Mutating a nanobody against a helical site on a phage protein

The site on this coil-containing protein from an unclassified Caudoviricetes phage poses a mixed chemical problem. Its helical surface sets aromatic and aliphatic side chains among lysines, arginines and an aspartate, so a binder must cover nonpolar surface while accommodating the charges around it. All structures and outcomes described here come from computational prediction and assessment of the interface, not from measurement.

Target sequence: MPSLYELTATKRYLKNAWIVASRINSAEGRKLADDLYKLRQDLDREIEKVQAKVNKRAEKFNPDRHPKTGHYPKFGDGGS

Starting nanobody: EVQLVESGGGLVQAGGSLRLSCVASGITVSKSALAWYRQPPGNERDWVATILDDHRDYADSVKGRFTVSRDNAKNTLYLQMNSLEPEDTATYYCWDYGSSIWGQGTLVTVSS

Backbone model:
């Protein structure tokens, strides 16, 4: 299972690729940017699945900690 | 079904300002990658501006004069156009990445 760190890093690279592709002023550049953006959206769904498994595993081992502010390792970012 | 509807175009004198709107349905503007393009008479569509999250980018020809923004409550993308020049005359389109949908366009004419 890919780590949240690896998935989040991949999402950052896809955004950067999309930014560069979106400047290509042609129908081909627009399609490339569309495809990169769609891949980034697919990756968001995968990150959500992995985050849910991490949260469920943490709750199983540390139930009292869950409802409070904790120090969970955080691999994802809400990146721009 | 994704739909994009542009409005706010019209006739304006050089040096003037206009604000274009693109009202969206079927997508959430605050979470979407969106762009403005323009098609000058007799030419192909040219990229104008792009927005995703906090990232905004502009074609060199419009930097400092045009500003892209959005109103999440109205699910609307805006293009504020200042210091308009006759070369800005075009039909302006919004574009949604992901769905690959154009709006119908709104005509901006800048007279000297």
């Amino acid at each position: 299972m890919p780590s949240l760190y690896e998935l989040t890093a991949t999402k950052r690279y896809l955004k950067n690729a999309w930014i560069v592709a979106s400047r290509i002023n042609s129908a081909e550049g627009r399609k490339l940017a569309d495809d990169l953006y769609k891949l980034r959206q697919d990756l968001d769904r995968e990150i959500e699945k992995v985050q849910a498994k991490v949260n469920k595993r943490a709750e199983k081992f540390n139930p009292d900690r869950h409802p409070k502010t904790g120090h969970y390792p955080k691999f994802g970012d809400g990146g721009s | 079904e994704v739909q994009l509807v542009e409005s706010g175009g019209g006739l304006v004198q050089a040096g003037g300002s206009l604000r274009l709107s693109c009202v969206a349905s079927g997508i959430t503007v605050s979470k979407s990658a969106l762009a403005w393009y323009r098609q000058p008479p007799g030419n192909e569509r040219d990229w104008v501006a792009t927005i995703l999250d906090d990232h905004r980018d502009y074609a060199d020809s419009v930097k400092g004069r045009f500003t892209v923004s959005r109103d999440n409550a109205k699910n609307t993308l805006y293009l504020q156009m200042n210091s308009l020049e006759p070369e800005d005359t075009a039909t302006y389109y919004c574009w949604d990445y992901g769905s690959s949908i154009w709006g119908q366009g709104t005509l901006v004419t800048v007279s000297s």

Numbering is sequential along each chain rather than by an antibody scheme. Every mutation is in the binder, and each step is compared with the parent, the best design up to that point.

Step 1 combines S32T, D54H and S99R. In the binder, Ser32 grazes target Tyr37, Asp54 forms a salt bridge with target Lys15, and Ser99 has no steady contact. Predicted binding is about on par with that of the parent, which is retained. Thr32 still grazes Tyr37, while His54 and Arg99 find no lasting partner. The Asp54 salt bridge therefore appears dispensable here, although the other mutations could mask its loss.

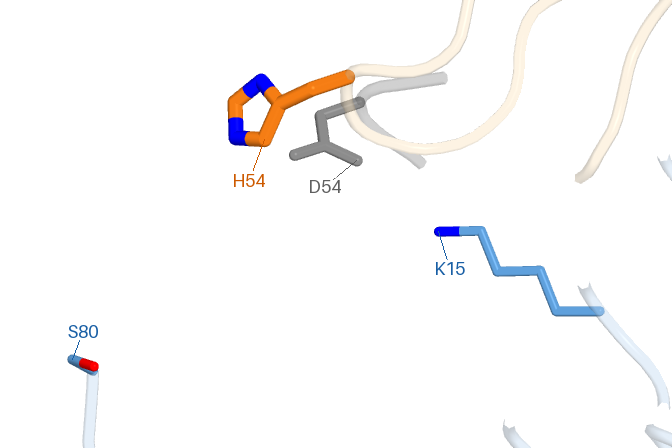
D54H near target Lys15 and Ser80, with the old side chain in gray, the new one in orange and target residues in blue. Only one of the repeated predictions is pictured each time, with dashes for its possible hydrogen bonds; the text goes by what most predictions agree on, which may be fewer bonds.

Step 2 introduces D53S, Y97R and G98N. Binder Asp53 rests against target Ser80, while in CDR3, Tyr97 lies against target Trp18, Ala33, Asp34 and Tyr37, and Gly98 brushes target Asp34, Tyr37, Lys38 and Gln41. The combination is predicted to reduce affinity and is dropped. No reliable binding pose emerges. Placing a charged arginine in a largely nonpolar patch is a plausible cause, but it is not tested separately.

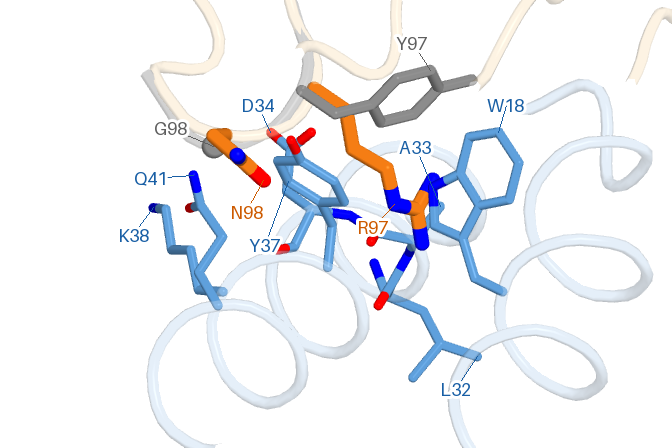
Y97R and G98N overlaid on the parent's pose, near target Trp18, Ala33, Asp34, Tyr37, Lys38 and Gln41.

Step 3 makes Y58M, at a CDR2 position with no steady target contact. With this mutation, engagement of the target is expected to improve, and the variant becomes the parent. Met58 also makes no lasting contact, so direct interactions do not explain the gain.

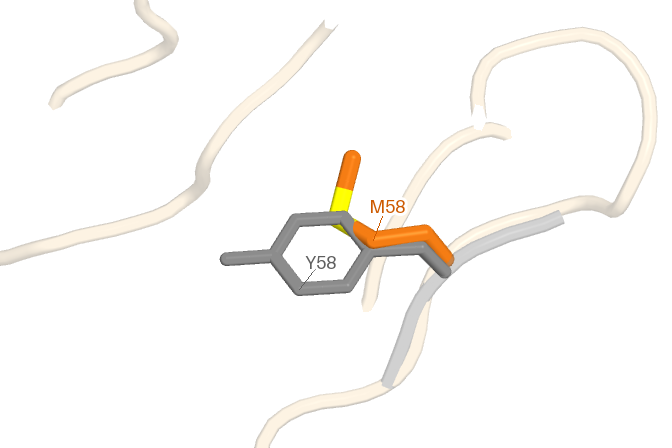
Y58M, with no target residue close enough to be drawn.

Step 4 applies D53E, H55Y and D57G, all in CDR2. In the current parent, Asp53 forms salt bridges with target Lys15 and Arg40, His55 sits against target Ile19, and Asp57 pairs with target Arg23. Together the mutations greatly stabilize the modelled complex, and all three are carried forward. Glu53 keeps both salt bridges, and Gly57 gives up the one to Arg23. Tyr55 covers Trp18 as well as Ile19 and hydrogen bonds to Arg23. Its larger ring and hydroxyl may serve the nonpolar patch and the neighboring charge at once, though the gain belongs to the set.

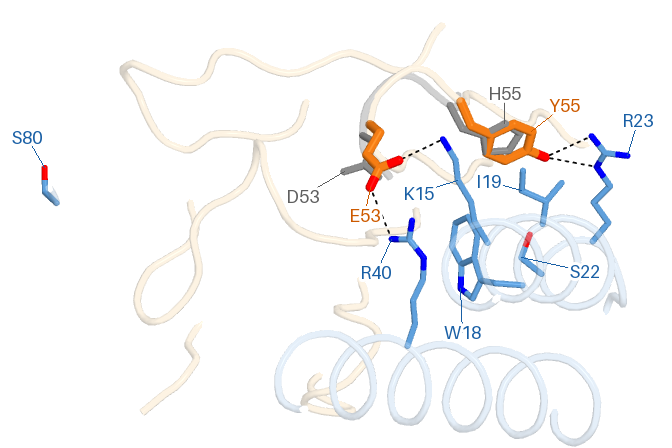
H55Y and D53E among target Lys15, Trp18, Ile19, Arg23 and Arg40.

Step 5 tests E53D, Y55L and Y97F. These alter the binder's bridge to target Lys15 and Arg40, its ring on target Trp18 and Ile19, and its ring between target Trp18 and Tyr37. The computed effect is strongly unfavorable, and the parent stands. The variant cannot be placed on the target with confidence. Aspartate has already formed the same bridges in an earlier design, so suspicion falls more on the two tyrosine replacements, each of which removes a hydroxyl.

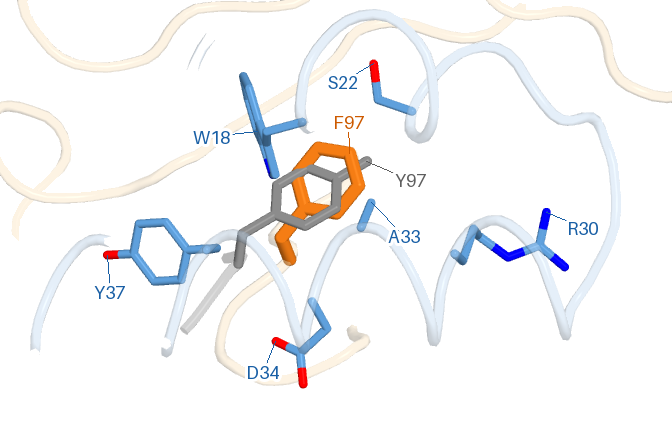
Y97F beside target Trp18, Ala33, Asp34 and Tyr37.

Step 6 combines T50S, L52Y and Y97N. Binder Thr50 touches target Trp18, Leu52 contacts target Lys15, Trp18 and Tyr37, and Tyr97 occupies its patch beside target Ala33 and Asp34. This variant is predicted to bind more weakly than the parent and is set aside. Ser50 only skims Trp18 and Ser22. Tyr52 keeps the leucine's contacts and adds a hydrogen bond to Arg40. Asn97 hydrogen bonds to Trp18 and Asp34 and still touches Tyr37, but no longer reaches Ala33. Binder Trp95, Gly98 and Ser100 all lose their contacts with Asp34, suggesting that the new hydrogen bonds do not compensate for a looser CDR3.

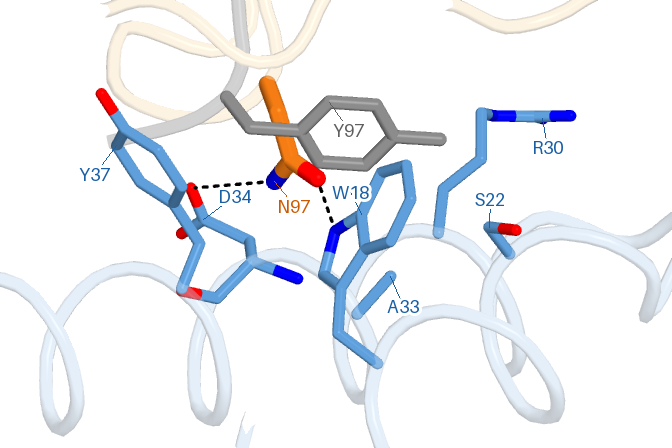
Y97N beside target Trp18, Ala33, Asp34 and Tyr37.

Step 7 makes Y55W alone, replacing the tyrosine that lies on target Trp18 and Ile19 and hydrogen bonds to target Arg23. The mutation is predicted to lower affinity sharply and is not kept. No dependable pose is found. The indole is bulkier and has no hydroxyl to offer Arg23, so aromatic character alone seems insufficient.

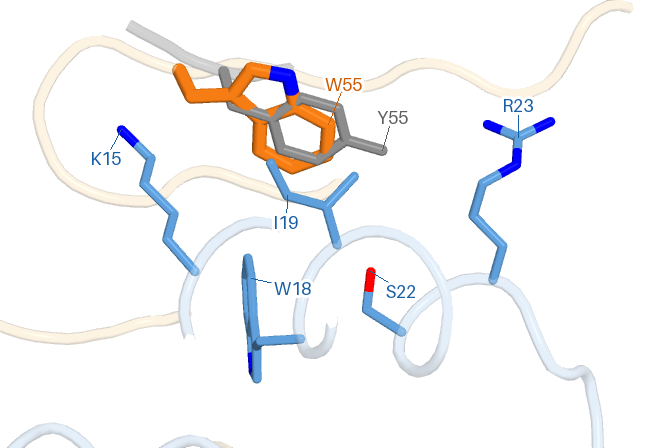
Y55W near target Trp18, Ile19 and Arg23.

Step 8 introduces A33M, E53S and W95R. Binder Ala33 nestles against target Trp18 and Tyr37, Glu53 bridges target Lys15 and Arg40, and Trp95 leans on target Arg30 and Asp34. With these mutations, engagement will likely be severely impaired, so the parent remains. The model yields no convincing complex. Methionine may crowd the two aromatic rings, serine forfeits the negative charge, and arginine brings a like charge toward Arg30. Their contributions cannot be separated.

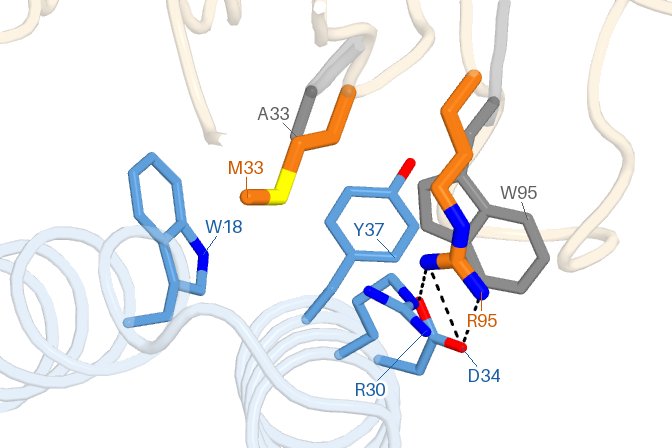
A33M and W95R near target Trp18, Arg30, Asp34 and Tyr37.

Step 9 makes L52I, at the leucine touching target Lys15, Trp18 and Tyr37. The mutation greatly destabilizes the predicted complex and is discarded. The binder's placement becomes uncertain. Because the two residues are isomers, shape is the likely issue: isoleucine branches at the beta carbon, next to the backbone, whereas leucine and the tyrosine that kept these contacts in step 6 branch farther out.

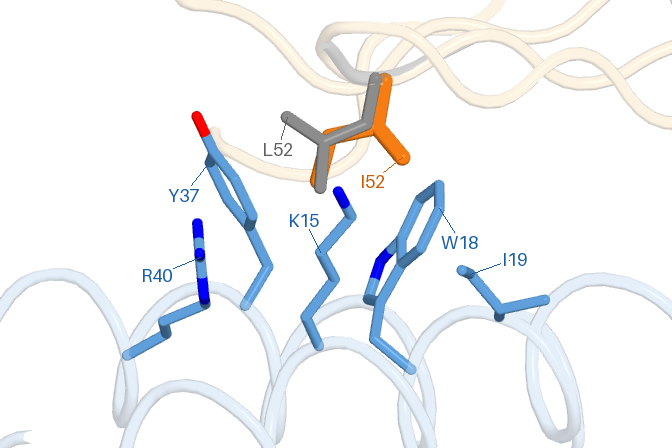
L52I among target Lys15, Trp18, Ile19, Tyr37 and Arg40.

Step 10 combines D54K, Y55L and Y97R. Binder Asp54 pairs with target Lys15, while Tyr55 and Tyr97 both contact target Trp18. The prediction is highly unfavorable, and the parent is unchanged. No pose is well supported. Lysine could be repelled by Lys15, but the simultaneous removal of both rings might be enough to account for the result.

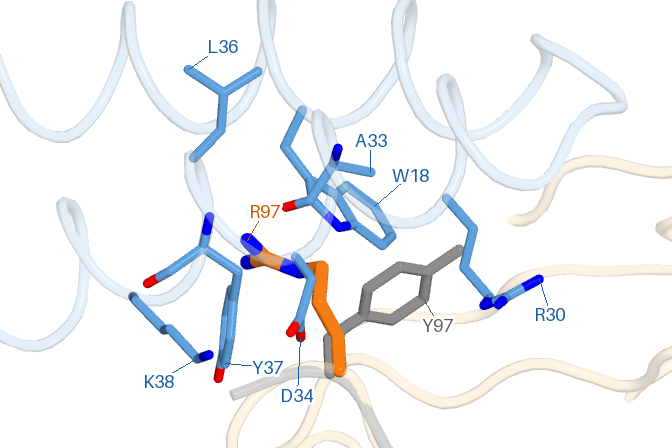
Y97R overlaid on the parent's pose, near target Trp18, Arg30, Ala33, Asp34 and Tyr37.

Step 11 makes A33G, removing the CDR1 methyl group that meets target Trp18 and Tyr37. Binding is computed to be far weaker than the parent's, and alanine stays. Gly33 makes a backbone hydrogen bond to target Tyr37 but no longer packs against either ring, and binder Gly98 loses its backbone hydrogen bond to target Asp34. The methyl probably fills a small space between the rings, and glycine's flexibility may add to the cost.

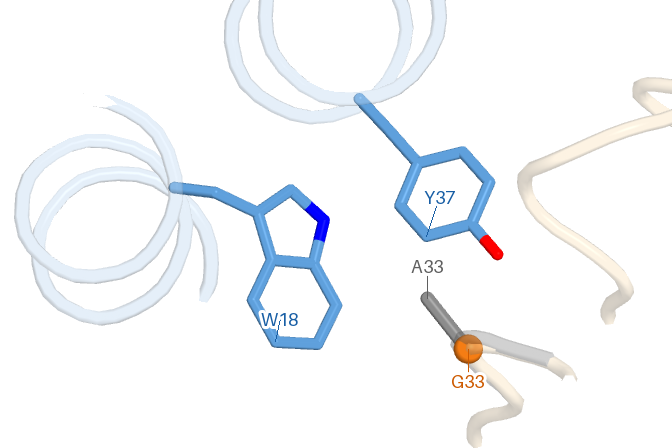
A33G beside target Trp18 and Tyr37.

Step 12 makes Y55G, deleting the side chain that spans target Trp18, Ile19 and Arg23. The modelled effect is a large loss of affinity, and the mutation is rejected. The binder has no well-defined position on the target, consistent with losing nonpolar packing and a hydrogen bond together.

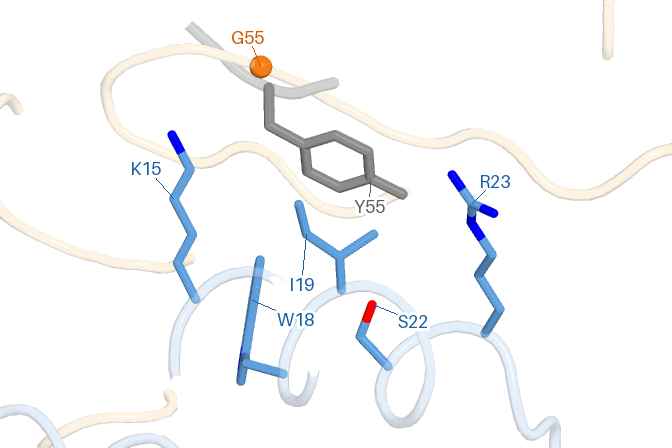
Y55G overlaid on the parent's pose, near target Trp18, Ile19 and Arg23.

Step 13 applies L52M, Y55V and G98D. Binder Leu52 and Tyr55 both touch target Trp18, and the Gly98 backbone hydrogen bonds to target Asp34. Engagement is expected to suffer greatly, and none of the three is adopted. No trustworthy pose results. Valine is probably too short to replace tyrosine, methionine changes the packing shape, and Asp98 may repel Asp34, but no one cause is isolated.

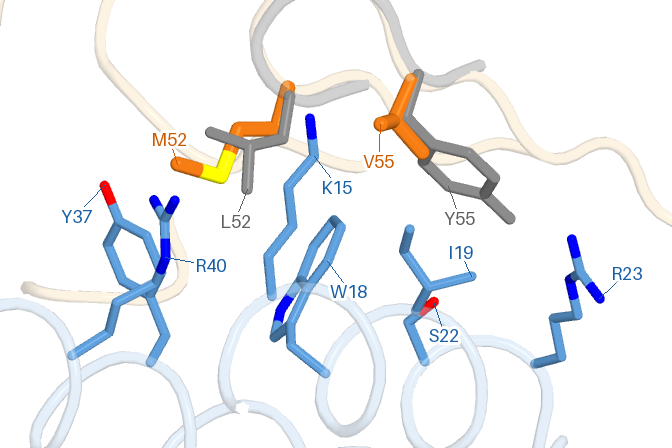
Y55V and L52M overlaid on the parent's pose, near target Lys15, Trp18, Ile19, Arg23 and Tyr37.

Step 14 makes Y55S, exchanging the phenol that contacts target Trp18, Ile19 and Arg23 for a small alcohol. In the prediction this strongly destabilizes the complex, so tyrosine is retained. The binding geometry is unresolved. A hydroxyl apparently achieves little without the ring that covers the nonpolar patch and extends it toward Arg23.

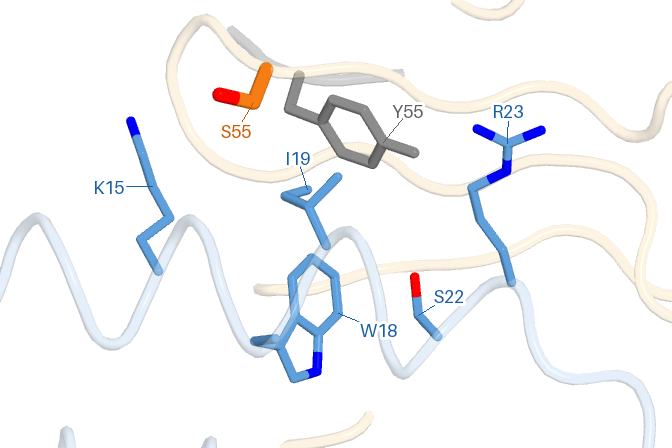
Y55S near target Trp18, Ile19 and Arg23.

Step 15 makes L52P, replacing the side chain that rests on target Lys15, Trp18 and Tyr37. The computed result is very unfavorable, and leucine stays. No credible pose is obtained. Proline has less reach and constrains the backbone, which may distort the CDR2 loop bearing Glu53 and Tyr55.

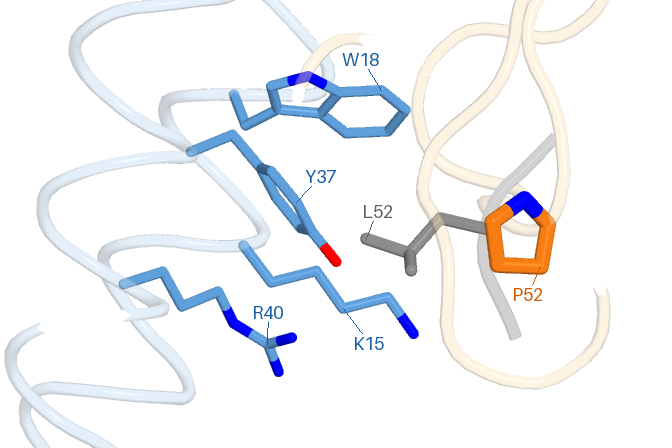
L52P overlaid on the parent's pose, near target Lys15, Trp18, Tyr37 and Arg40.

Step 16 combines L52Q, Y55W and Y97L, at three binder positions that all contact target Trp18. Predicted binding is much weaker than that of the parent, which is kept. The complex cannot be modelled reliably. Y55W alone produces a similar loss, so this step says little about glutamine or leucine.

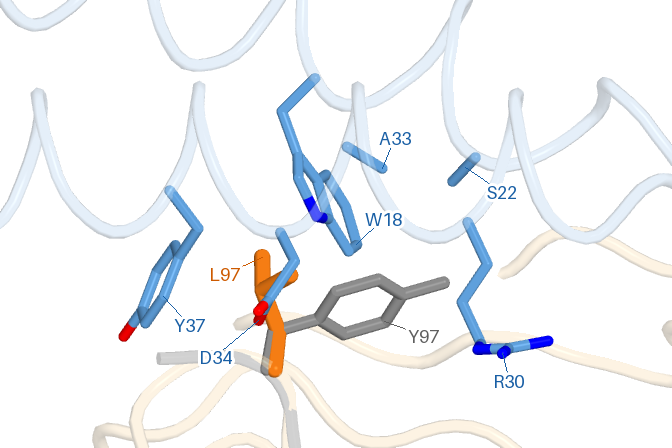
Y97L overlaid on the parent's pose, near target Trp18, Ala33, Asp34 and Tyr37.

The best design overall is the one from step 4, carrying D53E, H55Y, D57G and Y58M. Its predicted binding is far better than that of the starting nanobody, and its interface is modelled with moderate confidence.

Final nanobody: EVQLVESGGGLVQAGGSLRLSCVASGITVSKSALAWYRQPPGNERDWVATILEDYRGMADSVKGRFTVSRDNAKNTLYLQMNSLEPEDTATYYCWDYGSSIWGQGTLVTVSS

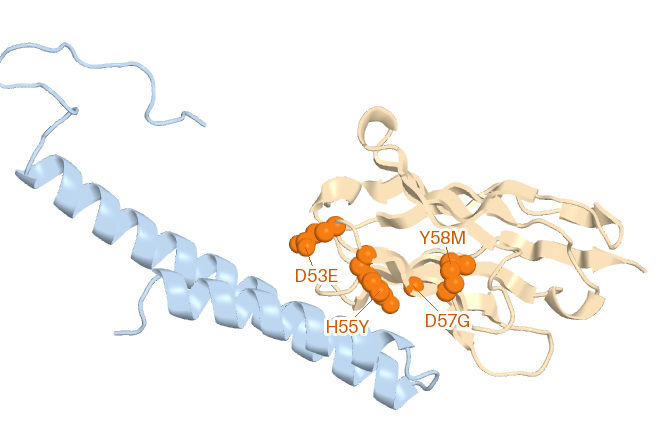
The whole final complex, with the target in pale blue, the binder in pale orange and side chains that differ from the start as orange spheres.

The predictions favor a binder that closely surrounds target Trp18 and Tyr37. Single mutations give the clearest support for a small methyl group at binder position 33, leucine at 52, and tyrosine at 55, where it also reaches target Ile19 and Arg23. Binder Thr50 and Tyr97 complete this patch. Every variant replacing Tyr97 fares worse, although each carries other mutations.

Around this core, the favored design has an acidic residue at 53 facing target Lys15 and Arg40, and holds target Asp34 through Trp95, the Gly98 backbone and Ser100. Binder Tyr37, Trp95 and Trp102 lie against target Arg30, and binder Trp47 meets target Arg23 and Asn25. The salt bridges from positions 54 and 57 appear less essential, and the preference for Met58 is unexplained. The predictions argue against glycine at 33, isoleucine or proline at 52, and shrinking or enlarging Tyr55. More tentatively, they disfavor bulk at 33 and new charges at 95, 97 or 98.